The target is the gamma subunit of sarcosine oxidase from an unclassified Mesorhizobium, or possibly one domain of it: MTDLSHGRTAIRIAGPKAEWVLAKFFAIDFALPAFPIGSGRSTTHHDVFAQIQRTGADQFDIYVFRSFARSFWKALCHASEEVGYEVQ

The starting design is a 94-residue minibinder: PEEVVRRDGDLIIRLIREGNSVIIIIDAPKRTRESRKRAVKIADKYTDKIFDKLPENVNIELDLRFDPERNRLVLEVILESEEIARELFEVLIQ

Structure prediction before any mutation:
Amino acid sequence: MTDLSHGRTAIRIAGPKAEWVLAKFFAIDFALPAFPIGSGRSTTHHDVFAQIQRTGADQFDIYVFRSFARSFWKALCHASEEVGYEVQ
Amino acid sequence: PEEVVRRDGDLIIRLIREGNSVIIIIDAPKRTRESRKRAVKIADKYTDKIFDKLPENVNIELDLRFDPERNRLVLEVILESEEIARELFEVLIQ
Repeated sequence: MTDLSHGRTAIRIAGPKAEWVLAKFFAIDFALPAFPIGSGRSTTHHDVFAQIQRTGADQFDIYVFRSFARSFWKALCHASEEVGYEVQ
Repeated sequence: PEEVVRRDGDLIIRLIREGNSVIIIIDAPKRTRESRKRAVKIADKYTDKIFDKLPENVNIELDLRFDPERNRLVLEVILESEEIARELFEVLIQ
């Protein structure tokens, strides 16, 4: 078992396509009726455990262990390129 | 607050330190898929510098915002102190 006393990372993603970006990684219905503001879900995808909270209409907070933060944040940036920039 | 502005071809990169925050704004004004892909590659480079500099026991908050009207990607790292933010900023502007 890996020692989990390392720092924790909060990642906030915000933008008009935040739901669509997150849907690429997690099998969760991110639509507002299914995932209201102020609510949260815990899930796993490809061995990345994530606690996800909706903090606004276009905004989510995601908590992951620091050891996964670099690769996950990069994946979010890459997904934002596919979705946020392509919708015009 | 401190600011450095860089260009990478058509891309405009702003590096900002404000209080405990280090902010990286990457604008791709040509609005092409190629320019957006280059913007993400630049974001990857700064991400690696950030995580290479910071000890794992330092708590950080990461904020990712994308603005399709401006074709803008904004990365913000919120540190525990202004001193840590300055040290990180010095690495990023080298």

The site combines a strand, Thr9 to Ala14, with a neighbouring helical face. That face runs from the basic Arg66, Arg70 and Lys74, through a nonpolar patch of Trp73, Leu76 and Cys77, to Glu81 and Tyr85. The binder lays its first helix against this face and pairs its fourth strand with the target's strand. All structures and binding effects here are predictions from modelled interfaces, not measurements.

## Mutant 1

Against the target, Asp52→Ser/Glu56→Asp makes for about the same predicted binding as the starting design, which remains the running best. Serine gives up the salt bridge from the binder's helix to target Arg70. In the following loop, Asp56 keeps the backbone hydrogen bond to target Arg66 but loses the one to Gly7. Neither lost interaction appears essential in this combination.

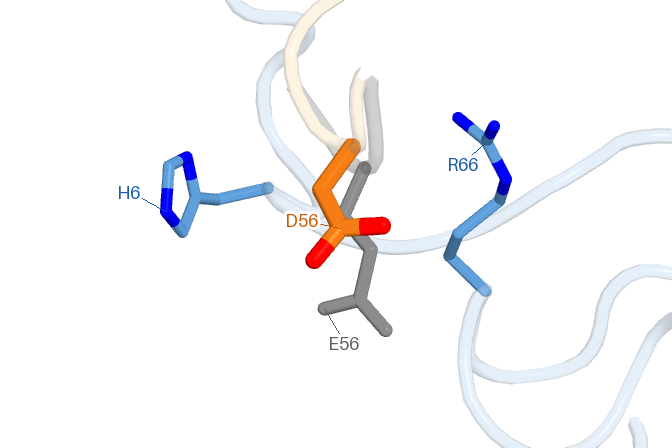
Glu56→Asp near target His6 and Arg66, with the old side chain gray, the new one orange and target residues blue. The close-ups each come from a single predicted structure, whose polar contacts are dashed; only those that persist from model to model count as bonds in the text.

## Mutant 2

The Phe51→Val/Leu64→Lys mutant is predicted to bind far less strongly than the running best. Phe51, on the binder's helix, normally rests against target Arg66, Ala69, Arg70 and Trp73, while Leu64 reaches from the pairing strand to Trp73, Leu76 and Cys77. The mutant has no reliable modelled position on the target. Shrinking one hydrophobic side chain and charging the other probably undermines the interface core, though their effects cannot be separated.

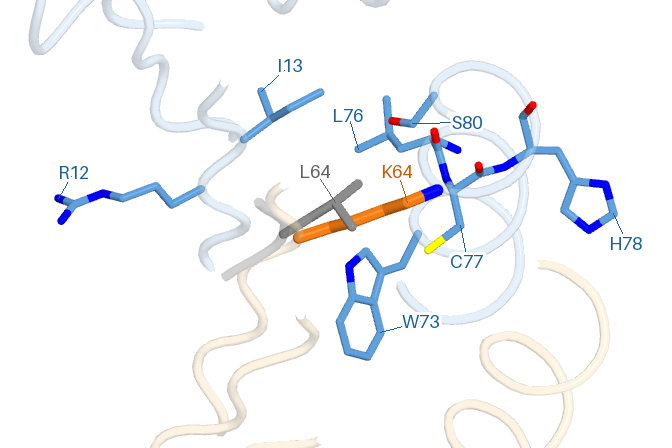
Leu64→Lys, laid onto the earlier design's pose, near target Trp73, Leu76 and Cys77.

## Mutant 3

The Asp52→Gln mutant is expected to bind less avidly than the running best. Neutral glutamine only grazes target Arg70, where aspartate forms a salt bridge. Lost charge is an incomplete explanation, since serine also removes it without evident cost in mutant 1. The longer side chain may fit less well, or the accompanying change may have compensated for serine.

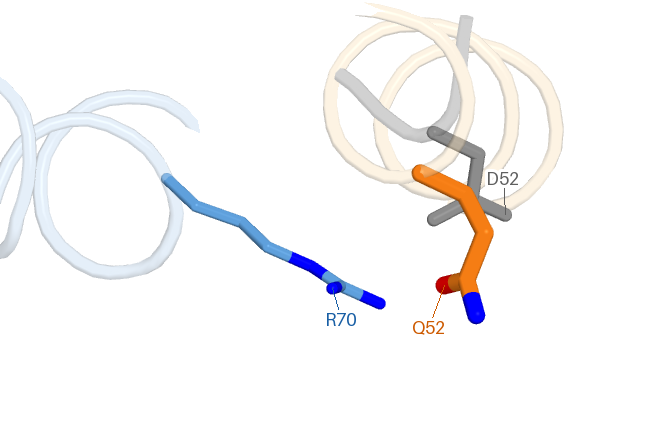
Asp52→Gln beside target Arg70.

## Mutant 4

With Leu64→Asp in place, the binder is modelled to bind worse. The strand keeps its backbone hydrogen bonds to target Arg12 and Ala14, but the side chain loses Trp73 and Leu76, retaining only Cys77. Binder Phe66 also loses contact with target Ser80. A short carboxylate probably fills this nonpolar space poorly and is costly to strip of water, even with the strand pairing intact.

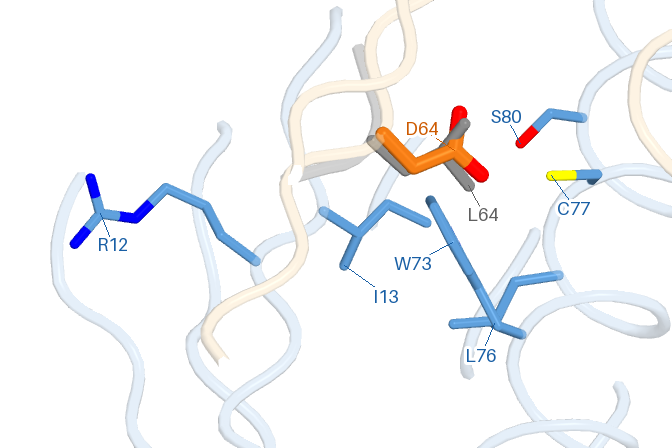
Leu64→Asp among target Ile13, Trp73, Leu76 and Cys77.

## Mutant 5

The prediction is that Leu73→Ile weakens binding. Neither side chain at this position in the binder's fifth strand holds a steady target contact, and the only gain is between binder Lys37 and target Glu81. The contacts do not explain the result.

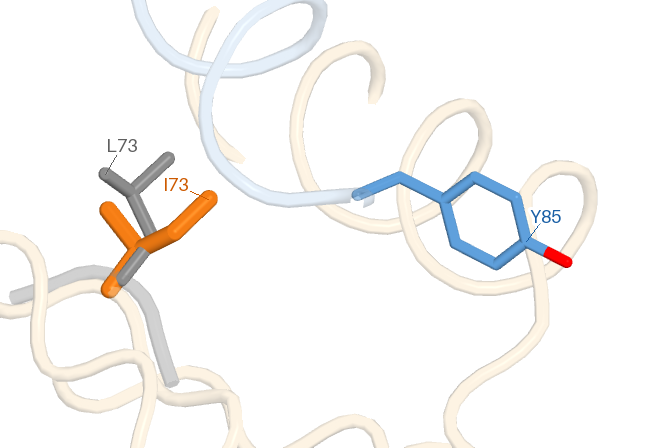
Binder Leu73→Ile, shown with target Tyr85.

## Mutant 6

Arg33→Ile/Val40→Leu/Leu75→Asp makes for essentially unchanged predicted binding, so the running best stands. On the binder's helix, position 33 stays marginal, while Leu40 keeps target Glu81 and exchanges His78 for Ser80. Asp75, on the fifth strand, touches target Trp73 as leucine does. Binder Asp44 trades its hydrogen bond to target His78 for a salt bridge with Lys74, so gains and losses may cancel.

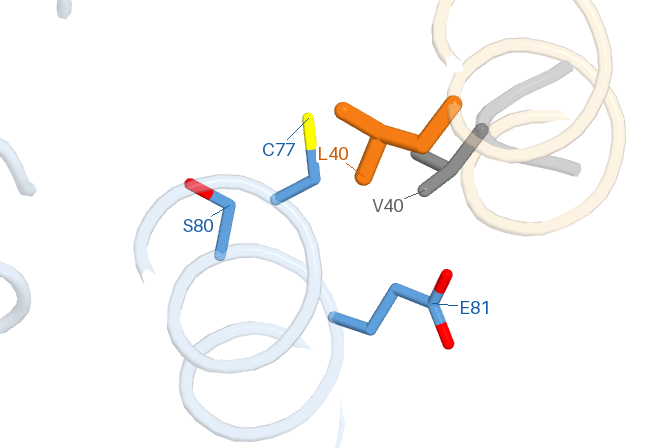
Val40→Leu, with the old binder laid onto the new pose, near target Cys77, Ser80 and Glu81.

## Mutant 7

The Arg33→Lys/Arg36→Asn/Glu56→Tyr mutant binds less strongly than the running best in the model. Arg36 lies against target Glu81 and Tyr85, whereas the shorter asparagine scarcely reaches Glu81. Lys33 loses an already faint contact. Tyr56 meets target His6 and Ser67 but gives up the backbone hydrogen bond to Arg66. Lost reach at position 36 is a plausible cause, although it is not tested alone.

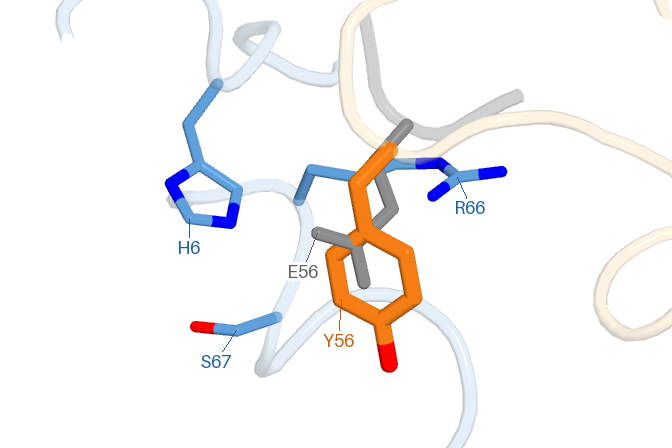
Glu56→Tyr near target His6, Arg66 and Ser67.

## Mutant 8

The Asp48→Tyr/Leu64→Glu/Glu76→Phe mutant should, by prediction, bind far less avidly than the running best. No dependable bound arrangement emerges. Tyrosine removes the helix carboxylate that pairs with target Arg70 and Lys74, and glutamate again introduces charge at the nonpolar site of Leu64. Binder Glu76, on the fifth strand, has only a glancing contact with target Trp73 to lose. The first two changes offer the clearer chemical reasons, but neither is isolated.

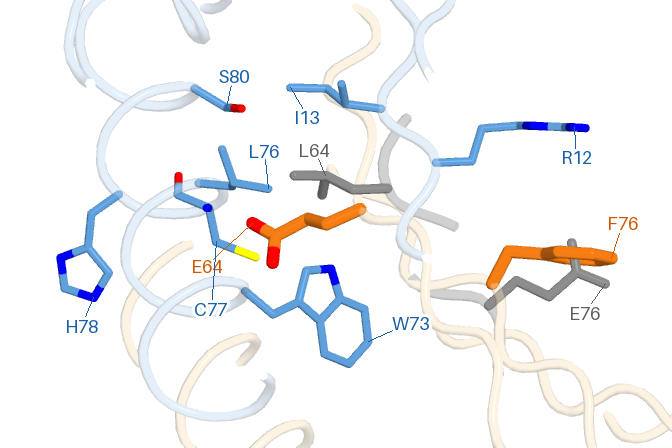
Leu64→Glu/Glu76→Phe, laid onto the earlier design's pose, with target Ile13, Trp73, Leu76 and Cys77.

## Mutant 9

With Asp63→Val/Arg65→Ile in place, the binder is predicted to bind better, and this mutant becomes the running best. Both changes lie in the pairing strand. Val63 rests on target Arg12 as aspartate does, Ile65 has less contact with Ala14 than arginine, and binder Leu64 loses its contact with target Trp73. Added packing therefore does not explain the gain. Valine and isoleucine, being branched at the β-carbon, favor extended backbones and may together steady the strand for pairing.

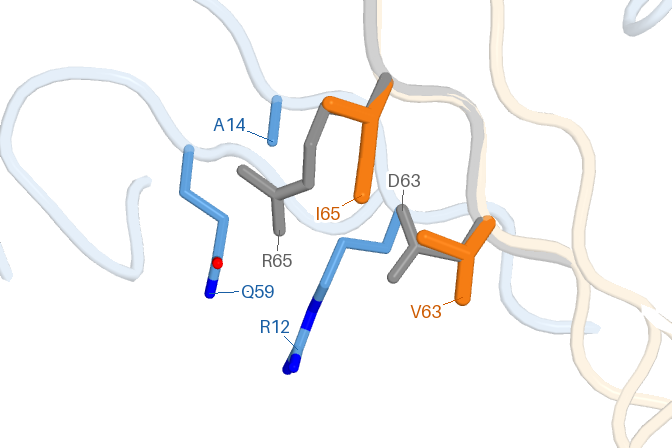
Asp63→Val/Arg65→Ile near target Arg12, Ala14 and Gln59.

## Mutant 10

Thr47→Tyr/Leu62→Trp is expected to weaken binding greatly. On the binder's helix, Tyr47 leaves target Trp73 and Lys74 for Arg70. On the strand, Trp62 leaves target Ile11 and Trp73 for Thr9 and loses the backbone hydrogen bond to Arg12. The whole binder shifts, shedding helix contacts with target His78 and Tyr85. Together, the large rings probably overcrowd the space around the target's tryptophan.

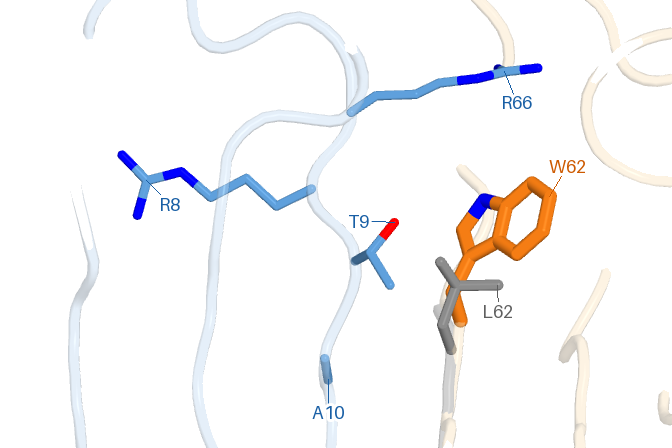
Leu62→Trp, with the old binder laid onto the new pose, near target Thr9, Ala10 and Arg66.

## Mutant 11

Against the target, Thr47→Ile makes for a better predicted binder and is carried forward. Isoleucine keeps threonine's contacts with target Trp73 and Lys74. Binder Ile50 now meets that tryptophan too, and the Val63 backbone hydrogen-bonds to it, while binder Val77 loses touch with it. Replacing a hydroxyl with a modestly larger hydrocarbon group probably suits the indole ring and the lysine's aliphatic stem, without the bulk of tyrosine.

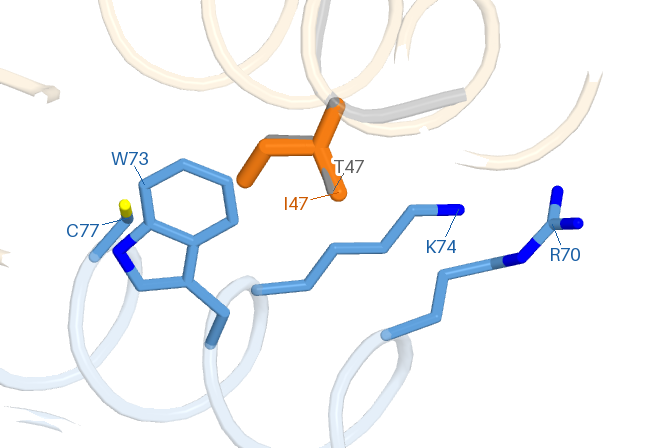
Thr47→Ile among target Arg70, Trp73, Lys74 and Cys77.

## Mutant 12

The Phe51→Lys/Leu62→Val mutant is computed to bind far less strongly than the running best. In that design, Phe51 covers target Ala69, Arg70 and Trp73, and Leu62 contacts Ile11 and Trp73. The mutant cannot be placed on the target with confidence. Lysine brings positive charge toward a basic surface while valine shortens a core side chain, and either or both may be responsible.

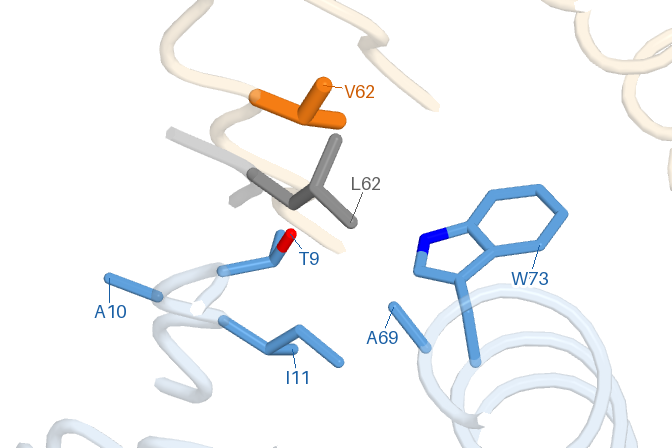
Leu62→Val near target Thr9, Ile11, Ala69 and Trp73.

## Mutant 13

The Phe51→Trp/Asn57→Trp mutant is expected to bind less avidly than the running best. Trp51 touches the same target residues as phenylalanine, but neighbouring Asp52 loses its salt bridge to target Arg70. Loop position 57 has no steady target contact before or after. The larger ring at 51 may disturb the local fit, though an indirect effect of Trp57 is also possible.

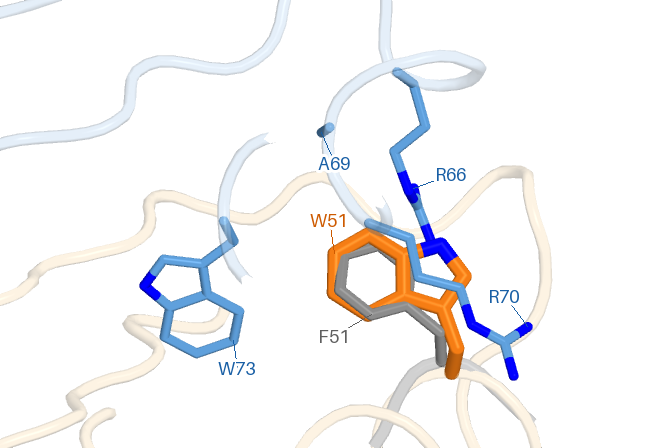
Phe51→Trp against target Arg66, Ala69, Arg70 and Trp73.

## Mutant 14

With Leu64→Val/Ile65→Val in place, modelled binding is about the same, and the running best is kept. Val64 preserves the strand's backbone hydrogen bonds and the contacts with target Ile13 and Leu76, exchanging Cys77 for Trp73. Val65 still touches target Ala14. Set beside the charged replacements, this suggests that position 64 depends more on nonpolar character than on leucine's exact shape.

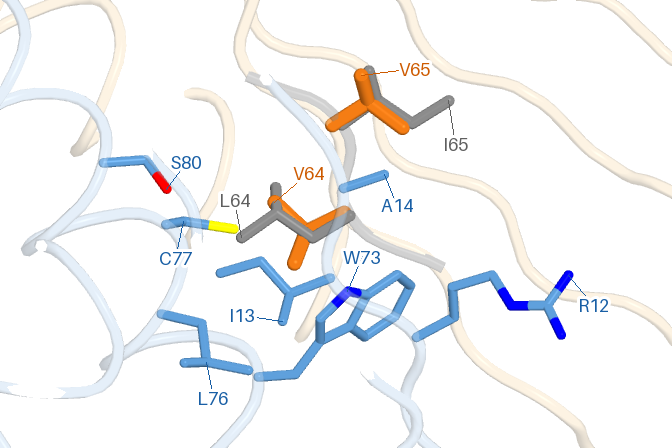
Leu64→Val/Ile65→Val near target Ile13, Ala14, Trp73 and Leu76.

## Mutant 15

Lys37→Met/Pro55→Glu/Asn57→Thr is predicted to strengthen binding, giving a new running best. Neither Met37 on the helix nor Thr57 in the loop holds a steady target contact, and Glu55 keeps proline's backbone hydrogen bond to target Arg66. The new interactions lie elsewhere: binder Arg36 forms a salt bridge and a hydrogen bond with target Glu81, and the Arg31 backbone bonds to target Gln88. The effect seems indirect and cannot be assigned to one change. The salt bridge also appears in mutant 14 without a gain, so it is unlikely to be the whole explanation.

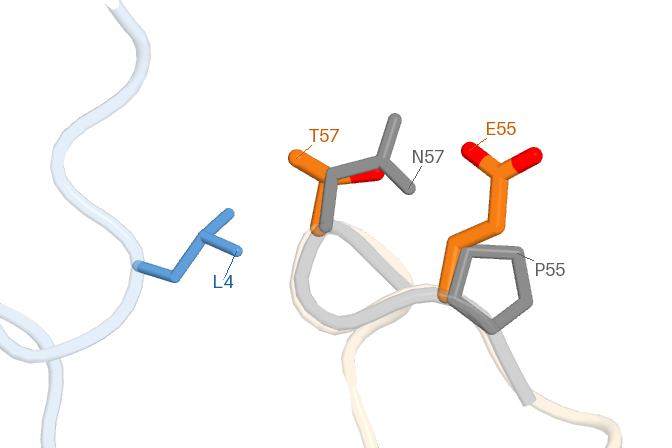
Pro55→Glu/Asn57→Thr, shown with target Leu4.

## Mutant 16

Asn71→His makes for a worse predicted binder. Asparagine, in the binder's fifth strand, hydrogen-bonds to target Glu81, whereas histidine finds no steady partner. Binder Arg31 also loses its bond to target Gln88, and Arg36 its hold on Gly84, although binder Phe66 gains contacts along target Ile13 to Gly15. The small amide probably fits this polar network better than an imidazole ring.

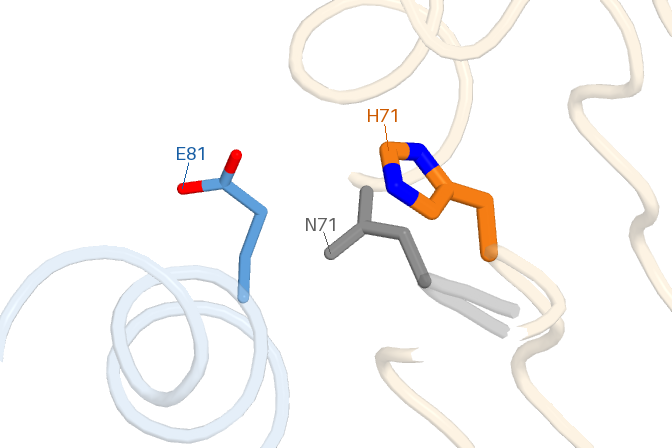
Asn71→His beside target Glu81.

## The overall best

Mutant 15 is the overall best, carrying Lys37→Met/Thr47→Ile/Pro55→Glu/Asn57→Thr/Asp63→Val/Arg65→Ile. Its interface is modelled with confidence, and it is predicted to bind far better than the starting design.

Its sequence is: PEEVVRRDGDLIIRLIREGNSVIIIIDAPKRTRESRMRAVKIADKYIDKIFDKLEETVNIELVLIFDPERNRLVLEVILESEEIARELFEVLIQ

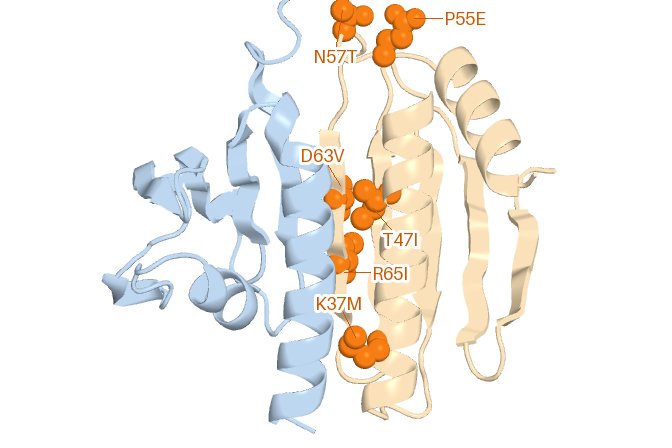
The final complex, with the target pale blue, the binder pale orange and side chains that differ from the start as orange spheres.

## What the target wants

The predictions favor a close-fitting hydrophobic core around target Trp73. The binder supplies isoleucine at 47, phenylalanine at 51, leucine at 62 and leucine or valine at 64. Of these, the preferences for isoleucine over threonine at 47 and leucine over aspartate at 64 rest on single changes. Beside the core, they favor a strand whose backbone pairs with target Ala10, Arg12 and Ala14, with β-branched residues at binder positions 63 and 65.

Around the edges, the favored design answers target Arg70 and Lys74 with Asp48 and the more replaceable Asp52, and meets target Glu81 with the long Arg36 and the compact Asn71. The predictions argue against charge at 64, glutamine at 52, histidine at 71 and isoleucine at binder position 73. On the weaker evidence of combined changes, they also discourage large rings at 47 and 62, replacing Phe51 or Asp48, and shortening Arg36 or Leu62.